The target is human calcium homeostasis endoplasmic reticulum protein (CHERP), represented by this sequence: ETQLDMNEFDNLLQPIIDTCTKDAISAGKNWMFSNAKSPPHCELMAGHLRNRITADGAHFELRLHLIYLINDVLHHCQRKQARELLAALQKVVVPIYCTSFLAVEEDKQQKIARLLQLWEKNGYFDDSIIQQLQSPALGLG

The starting binder is an antibody Fv, made of heavy and light variable domains: VH: EVQLVQSGAEVKKPGESLRISCKGSGYTFTSYYMHWVRQAPGQGLEWMGGINPSGGSTGYNQKFKGRVTISADKSISTAYLQWSSLKASDTAMYYCARDFWSGYEDYFDYWGQGTLVTVSS VL: AIQLTQSPSSLSASVGDRVTITCSATESVNYMHWYLQKPGQSPQLLIYDTSNRATGVPDRFSGSGSGTDFTLKISRVEAEDVGVYYCQQYDDYPLTFGQGTKVEIK

Structure prediction before any mutation:
Amino acid sequence: ETQLDMNEFDNLLQPIIDTCTKDAISAGKNWMFSNAKSPPHCELMAGHLRNRITADGAHFELRLHLIYLINDVLHHCQRKQARELLAALQKVVVPIYCTSFLAVEEDKQQKIARLLQLWEKNGYFDDSIIQQLQSPALGLG
Amino acid sequence: EVQLVQSGAEVKKPGESLRISCKGSGYTFTSYYMHWVRQAPGQGLEWMGGINPSGGSTGYNQKFKGRVTISADKSISTAYLQWSSLKASDTAMYYCARDFWSGYEDYFDYWGQGTLVTVSS
Amino acid sequence: AIQLTQSPSSLSASVGDRVTITCSATESVNYMHWYLQKPGQSPQLLIYDTSNRATGVPDRFSGSGSGTDFTLKISRVEAEDVGVYYCQQYDDYPLTFGQGTKVEIK
């Protein structure tokens, strides 16, 4: 059975949620790469982020800051060719993005949409995922 | 108003030690990384390294690792660049630069005025 | 390390000319930043994230590009635009700058 220290993960996520410094993002990312030991480990980490971000009552800052973590992880997955972690994030990005986008008004939506533009440019996701992200109500199916 | 004020010009001999400083004001010093950039006479810009002043963690360009030490004193909002033994090739203008992080991208949004270090016998 | 090569190395322009400066990277980068160092001054941010103008930068300056090829343009150059322009990447350590493009105004 796949096990991760989720208390340790949450301890690293909390500074990201609260203050979202570059150092906090880097610590969370490094922890995820250190624990990316197998596809089930990657899926546990990605699913945990999805659960935190899509939870009822999650504040926009929590959602945005953890999406910034995901963005940094996606970048380094591509540079490091970390295919299993990338694949795990690809499975959860639609509910993460679409829930966060639909929960806010135009000015905050633009912050989230900026990330979609970067993800499309960098080729992190196939066309099917991108289409769902571009039509957020359809993405939440 | 964000300002980065560096210590004054230095004239030194090879083998001497030196510490130059960069004081940040008009912002929360510990919230932004600080970098040092070298410009040798008549040449371009070269990144030397940076520091997170909150916890003191550093990163160096391998070219300068072991040659310089980057540090910070957050109680006085000041970053430092230090040599234990200067060489003539250390003659250059040295800039500090503040790292602005937007959540997904970094760039140097404010720069100090520069500190000229001249190393000659 | 990701090496950045600017072209041209120098140029001389008349006020009102269009100026184009290119920056080529040895590897694909997501972001390119541009700085201007006026004579006797420290560098200052012009363009961040490839195409965004820094606060106070006139709209005659624009940036574009992707992959390995990035461009800085000045639509109508002014006398105050004299200096050395540098591109810079922050995609991977060590951080690197281009070698610089000296712009003189005649």

Binder residues carry the prefix H: or L: for their chain, and target residues have none. Numbering runs sequentially along each chain and follows no antibody scheme. All structures and binding effects here are model predictions, and experiments might show otherwise.

The site is mostly helical. At the start, the heavy chain surrounds target Lys22: H:Asp99 and H:Asp106 pair with its charge, while H:Tyr33 and H:Trp101 lie against it. H:Tyr104 rests on Tyr68, Arg114 and Leu115. The light chain reaches Leu118 and Lys121 and forms salt bridges to Arg79 and Arg114. Each step alters the best design so far, called the template.

## Step 1: L:30 and L:91

The first changes evaluated are L:Asn30Tyr + L:Asp91Val, and the result is predicted to bind more loosely than the template.

In CDR-L1, L:Asn30 makes a backbone hydrogen bond with Lys121, while L:Asp91 in CDR-L3 just grazes His75 and Arg79. The variant cannot be placed reliably, so its contacts are unknown. A bulky ring and a nonpolar branch may suit this polar, basic patch poorly, but neither can be blamed alone. Both are dropped.

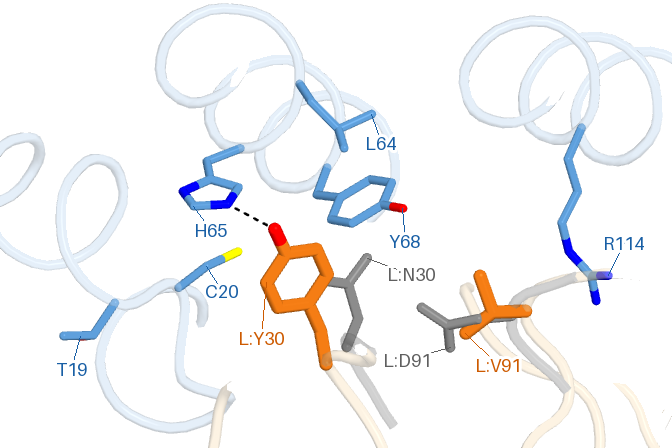
L:Asn30Tyr + L:Asp91Val, with the old binder laid onto the new pose, showing old side chains in gray, new ones in orange, and target residues including Cys20, Tyr68 and Arg114 in blue. Dashes in these pictures mark polar contacts in a single prediction; the text follows the consensus of the predictions, so the two can differ.

## Step 2: H:52 and H:103

As for H:Asn52Tyr + H:Gly103Leu, this variant is modelled to hold the target more loosely.

H:Asn52 in CDR-H2 hydrogen bonds to Asp23, and H:Gly103 in CDR-H3 brushes Tyr68. No dependable pose emerges afterwards. Tyrosine may be too long to preserve the bond, or leucine may restrict a loop shape that glycine permits. The template stays.

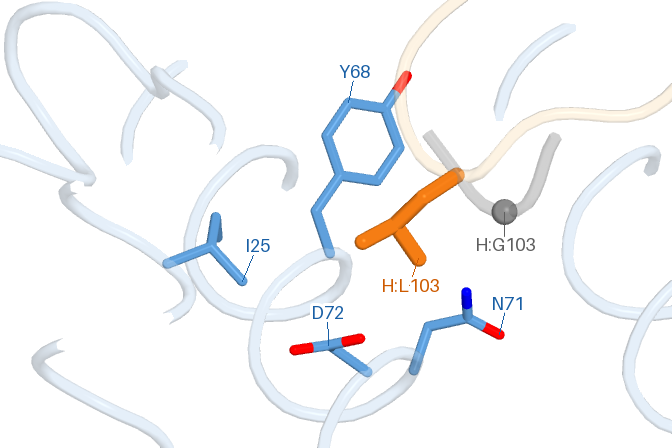
H:Gly103Leu near target Ile25, Tyr68, Asn71 and Asp72, with the old binder overlaid on the new pose.

## Step 3: H:33 and L:50

Against the template, H:Tyr33Trp + L:Thr50Ala is predicted to give a far better binder.

In CDR-H1, H:Tyr33 lies against Lys22, whereas the tryptophan hydrogen bonds to Asp23. L:50, in CDR-L2, has no lasting target contact before or after. Elsewhere, L:Asn30 now nestles against His75 and Asn122 and hydrogen bonds to Gln78. The gain could come from the Asp23 bond, or from the smaller alanine letting the light chain settle closer; this step cannot separate them. Both changes enter the template.

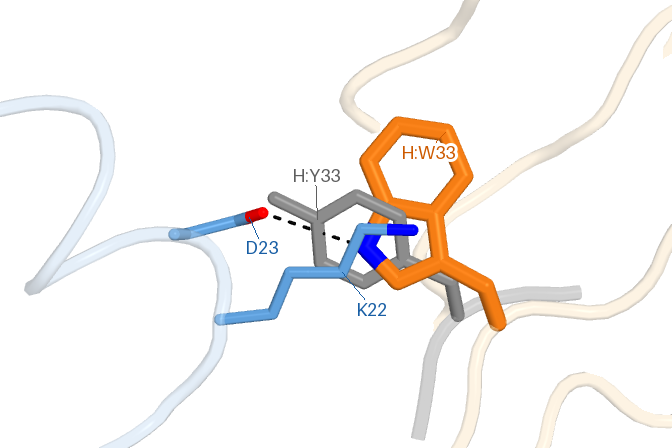
H:Tyr33Trp beside target Lys22 and Asp23.

## Step 4: H:103 and L:52

Two changes are made: H:Gly103Tyr + L:Asn52Glu. The computed outcome for binding is about the same as before.

The new tyrosine lies against Cys20 and Tyr68, where glycine hardly reaches. L:Glu52 in CDR-L2 gives up the asparagine's faint touch on Arg114. Other contacts shift: L:Ile2 meets Arg79, for instance, but H:Tyr104 leaves Leu115 and H:Asp106 stops packing against Lys22. Gains and losses appear to cancel, and neither change is kept.

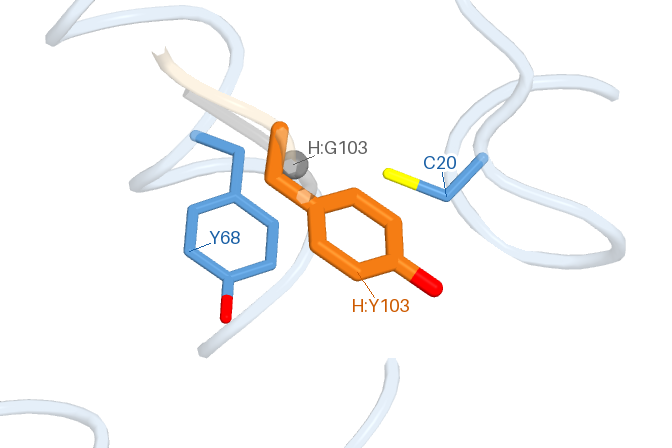
H:Gly103Tyr with target Cys20 and Tyr68.

## Step 5: H:99 and L:30

If H:Asp99Tyr + L:Asn30Asp is applied, binding is expected to fall sharply.

H:Asp99 in CDR-H3 forms a salt bridge with Lys22. L:Asn30 hydrogen bonds to His75, Gln78 and Tyr124, besides contacting Lys121 and Asn122. The variant has no trustworthy pose. Tyrosine removes a charge partner for the lysine, and aspartate replaces a hydrogen-donating amide with a charged acceptor. Either could be costly, and both are discarded.

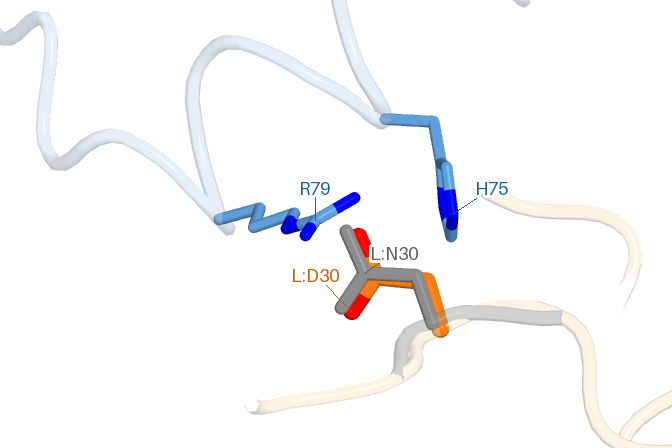
L:Asn30Asp near target His75 and Arg79, with the old binder superimposed on the new pose.

## Step 6: H:33 and L:90

H:Trp33Tyr + L:Tyr90Trp strengthens predicted binding to the target.

The restored H:Tyr33 now both lies against Lys22 and hydrogen bonds to Asp23. In CDR-L3, L:Trp90 loses the tyrosine's hydrogen bond to Lys22 and makes no stable contact itself. H:Asp106 packing on Lys22 and a salt bridge from L:Asp91 to Arg79 also go, so the contacts do not fully explain the gain. Evidently the Asp23 bond does not require tryptophan at H:33. Both changes are carried forward, alongside L:Ala50.

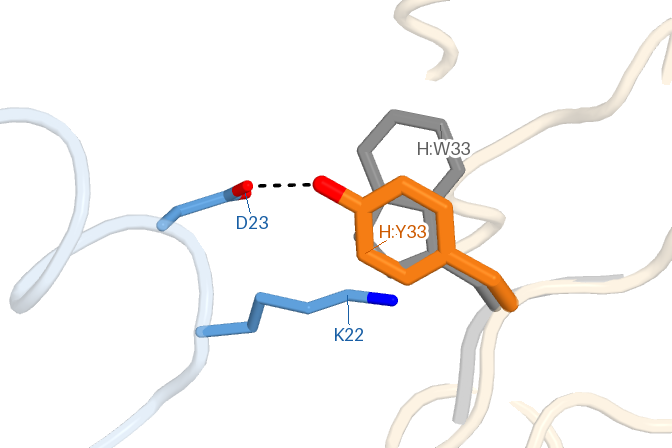
H:Trp33Tyr beside target Lys22 and Asp23.

## Step 7: H:106, L:32 and L:33

Next to be evaluated is H:Asp106Glu + L:Met32Leu + L:His33Tyr, and the result is predicted to bind about as tightly as the template.

Glutamate preserves the CDR-H3 salt bridge to Lys22, and neither CDR-L1 position steadily touches the target in either form. New hydrogen bonds reach Asp23 and Arg79, but L:Asn30 loses its hold on His75 and Tyr124. This looks like an even trade, and the template is unchanged.

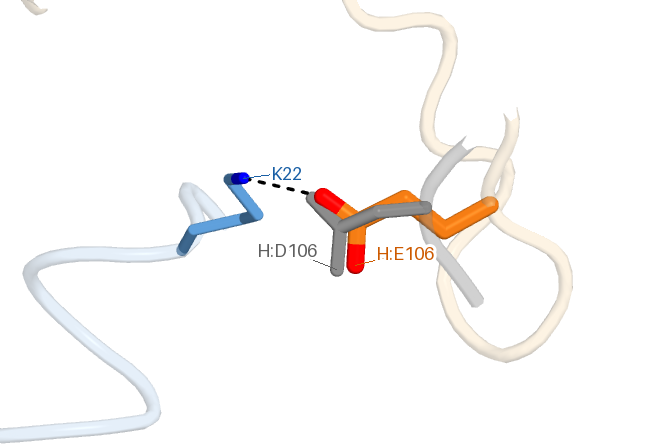
H:Asp106Glu with target Lys22.

## Step 8: H:101, H:104 and H:106

With H:Trp101Ser + H:Tyr104Ser + H:Asp106Glu, the antibody is modelled to bind far more loosely.

In the template's CDR-H3, H:Trp101 covers Lys22 and Ile25, H:Tyr104 covers Tyr68, Leu115 and Leu118, and H:Asp106 pairs with Lys22. The variant's placement is uncertain. Since glutamate is tolerated in step 7, the likelier cause is that small, polar serines cannot replace the rings on this largely nonpolar surface. Nothing is kept.

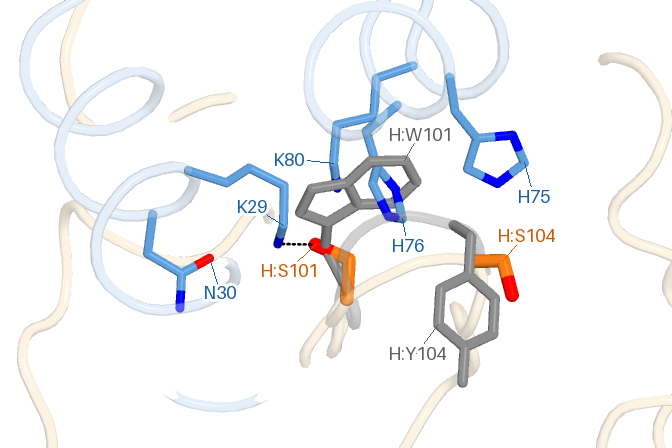
H:Trp101Ser + H:Tyr104Ser near target Lys29, Asn30, His75, His76 and Lys80, with the old binder laid onto the new pose.

## Step 9: L:28

Against the template, L:Ser28Gln is predicted to leave binding essentially unchanged.

This CDR-L1 serine only skims Arg79, while the longer glutamine hydrogen bonds to the backbone of Asn122. H:Tyr104 gains a bond to Arg114, and L:Asp91 stops resting on Arg79. A new hydrogen bond may earn little when it merely replaces one to water. The template keeps serine.

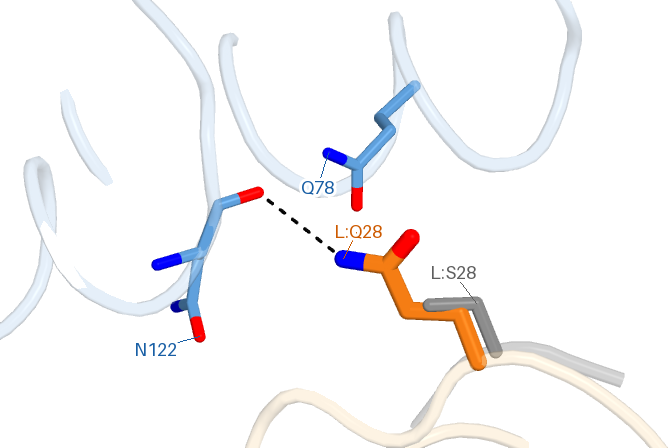
L:Ser28Gln with target Gln78 and Asn122.

## Step 10: H:101

A single change is made: H:Trp101Asp. The computed outcome for binding is a steep decline.

The indole that covers Lys22 and Ile25 is gone, and no reliable pose remains. This isolates a position that step 8 changes in company. An acid beside a lysine may look attractive, but Lys22 already has acidic partners, and this spot probably needs a broad nonpolar face. Tryptophan stays.

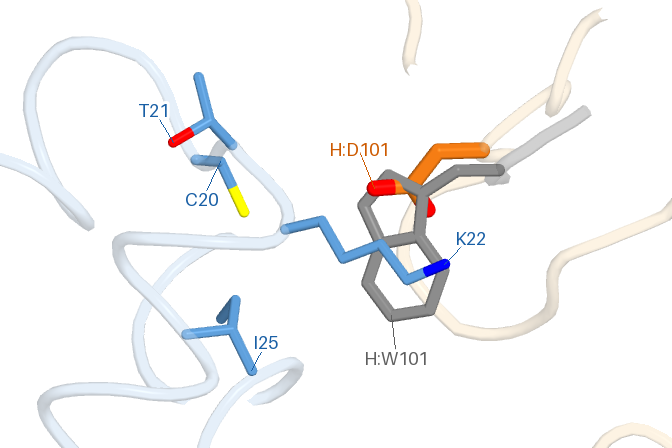
H:Trp101Asp with target Cys20, Thr21, Lys22 and Ile25.

## Step 11: H:106 and L:28

If H:Asp106Glu + L:Ser28Gln is applied, binding is expected to go up.

H:Glu106 keeps the salt bridge and, being one methylene longer, also lies against Lys22. L:Gln28 replaces serine's glancing contact with hydrogen bonds to Gln78 and the Asn122 backbone. Framework residue L:Tyr48 bonds to Arg114, and L:Ala50 meets Lys121, which loses its salt bridge to L:Asp49.

On this same template, glutamine alone gives no clear gain, nor does glutamate with its step 7 companions. The longer side chains may therefore cooperate, although those companions could have masked a benefit of glutamate. Both changes join the template.

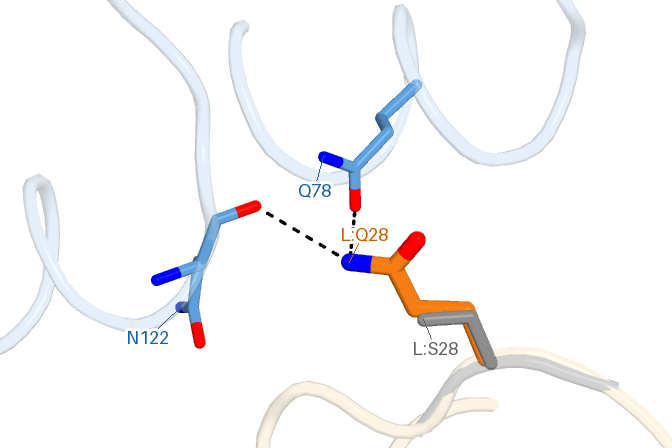
L:Ser28Gln beside target Gln78 and Asn122.

## Step 12: H:106, L:28 and L:32

H:Glu106Asp + L:Gln28Asp + L:Met32Leu weakens modelled binding to the target.

H:Asp106 retains the salt bridge to Lys22 but loses the packing. L:Asp28 only grazes Arg79, forfeiting the bonds to Gln78 and Asn122, and L:32 still makes no lasting contact. The L:Tyr48 and L:Ala50 contacts vanish too, and gains such as the returning L:Asp49 bridge to Lys121 apparently fail to compensate. Shorter reach is a plausible cause. The template stands.

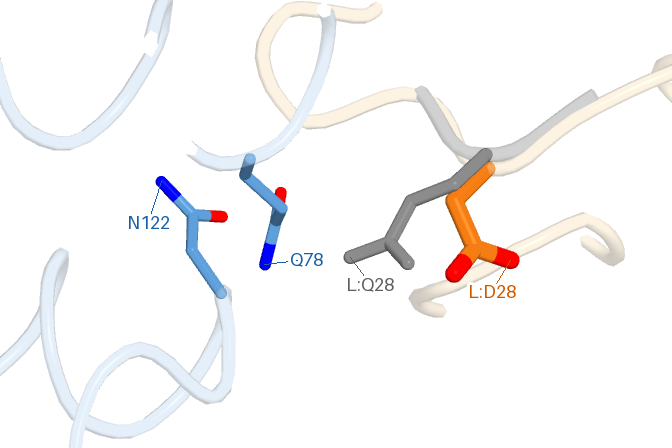
L:Gln28Asp with target Gln78 and Asn122.

## Step 13: L:31

Here L:Tyr31Glu is evaluated, and the result is predicted to bind slightly more loosely than the template.

This CDR-L1 tyrosine hydrogen bonds to Asn71 and lies against His75 and Leu118; glutamate finds no steady partner. H:Glu105 also loses its salt bridge to Arg114, L:Gln28 its bond to Asn122, and L:Asn30 its bond to His75. The ring may help position its neighbours, though the contacts do not explain why the penalty is so small. Tyrosine is retained.

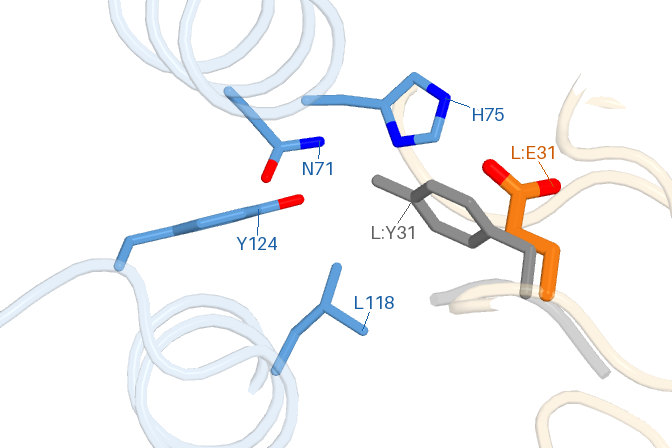
L:Tyr31Glu with target Asn71, His75, Leu118 and Tyr124.

## Step 14: H:99, H:106 and L:28

As for H:Asp99Glu + H:Glu106Asp + L:Gln28Ser, the variant is computed to bind more loosely.

Both acids still pair with Lys22, but H:106 and H:Tyr33 no longer pack against it. L:Ser28 exchanges the Gln78 and Asn122 bonds for a faint touch on Arg79. New hydrogen bonds from H:Tyr33 to the Asp23 backbone and from L:Tyr93 to Lys22 seem insufficient. Because this step also undoes step 11, H:Asp99Glu cannot be judged separately. None is adopted.

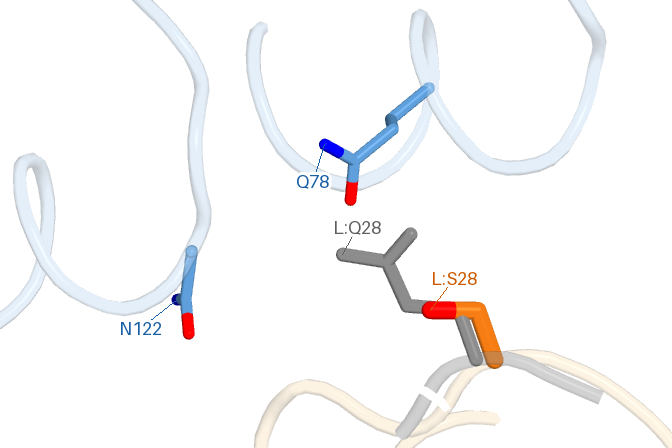
L:Gln28Ser with target Gln78 and Asn122.

## The resulting design

The best design carries H:Asp106Glu + L:Ser28Gln + L:Thr50Ala + L:Tyr90Trp. Its interface is confidently modelled, and it is predicted to bind far better than the start.

Its sequence is: VH: EVQLVQSGAEVKKPGESLRISCKGSGYTFTSYYMHWVRQAPGQGLEWMGGINPSGGSTGYNQKFKGRVTISADKSISTAYLQWSSLKASDTAMYYCARDFWSGYEEYFDYWGQGTLVTVSS VL: AIQLTQSPSSLSASVGDRVTITCSATEQVNYMHWYLQKPGQSPQLLIYDASNRATGVPDRFSGSGSGTDFTLKISRVEAEDVGVYYCQQWDDYPLTFGQGTKVEIK

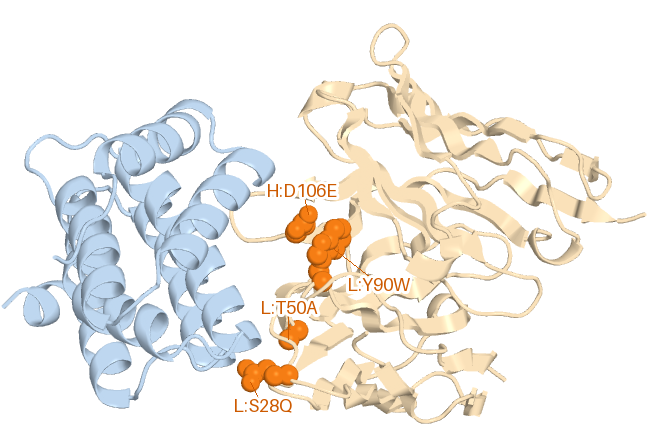
The whole final complex, with the target pale blue, the binder pale orange, and side chains that differ from the start as orange spheres.

The predictions favor a binder that encloses Lys22 with both charge and nonpolar surface: acids at H:99 and H:106, tryptophan at H:101, and an aromatic hydrogen-bond donor at H:33 that joins H:Asn52 in holding Asp23. H:Tyr104 covers Tyr68 and Leu115, while further acids meet the arginines, H:Glu105 at Arg114 and L:Glu27 and L:Asp92 at Arg79.

Around His75, Gln78 and Asn122, they favor neutral amides at L:28 and L:30, with a milder preference for tyrosine at L:31. L:Gln28 pays off when paired with H:Glu106. L:Ala50 and L:Trp90 each arrive in an improving pair, so their separate worth is unknown.

Above all, the predictions argue against trading the CDR-H3 rings, especially H:Trp101, for small polar or charged residues. They also disfavor combinations that remove the H:99 acid or replace L:Asn30 or H:Asn52, and they give little reward for a new contact that displaces an existing one.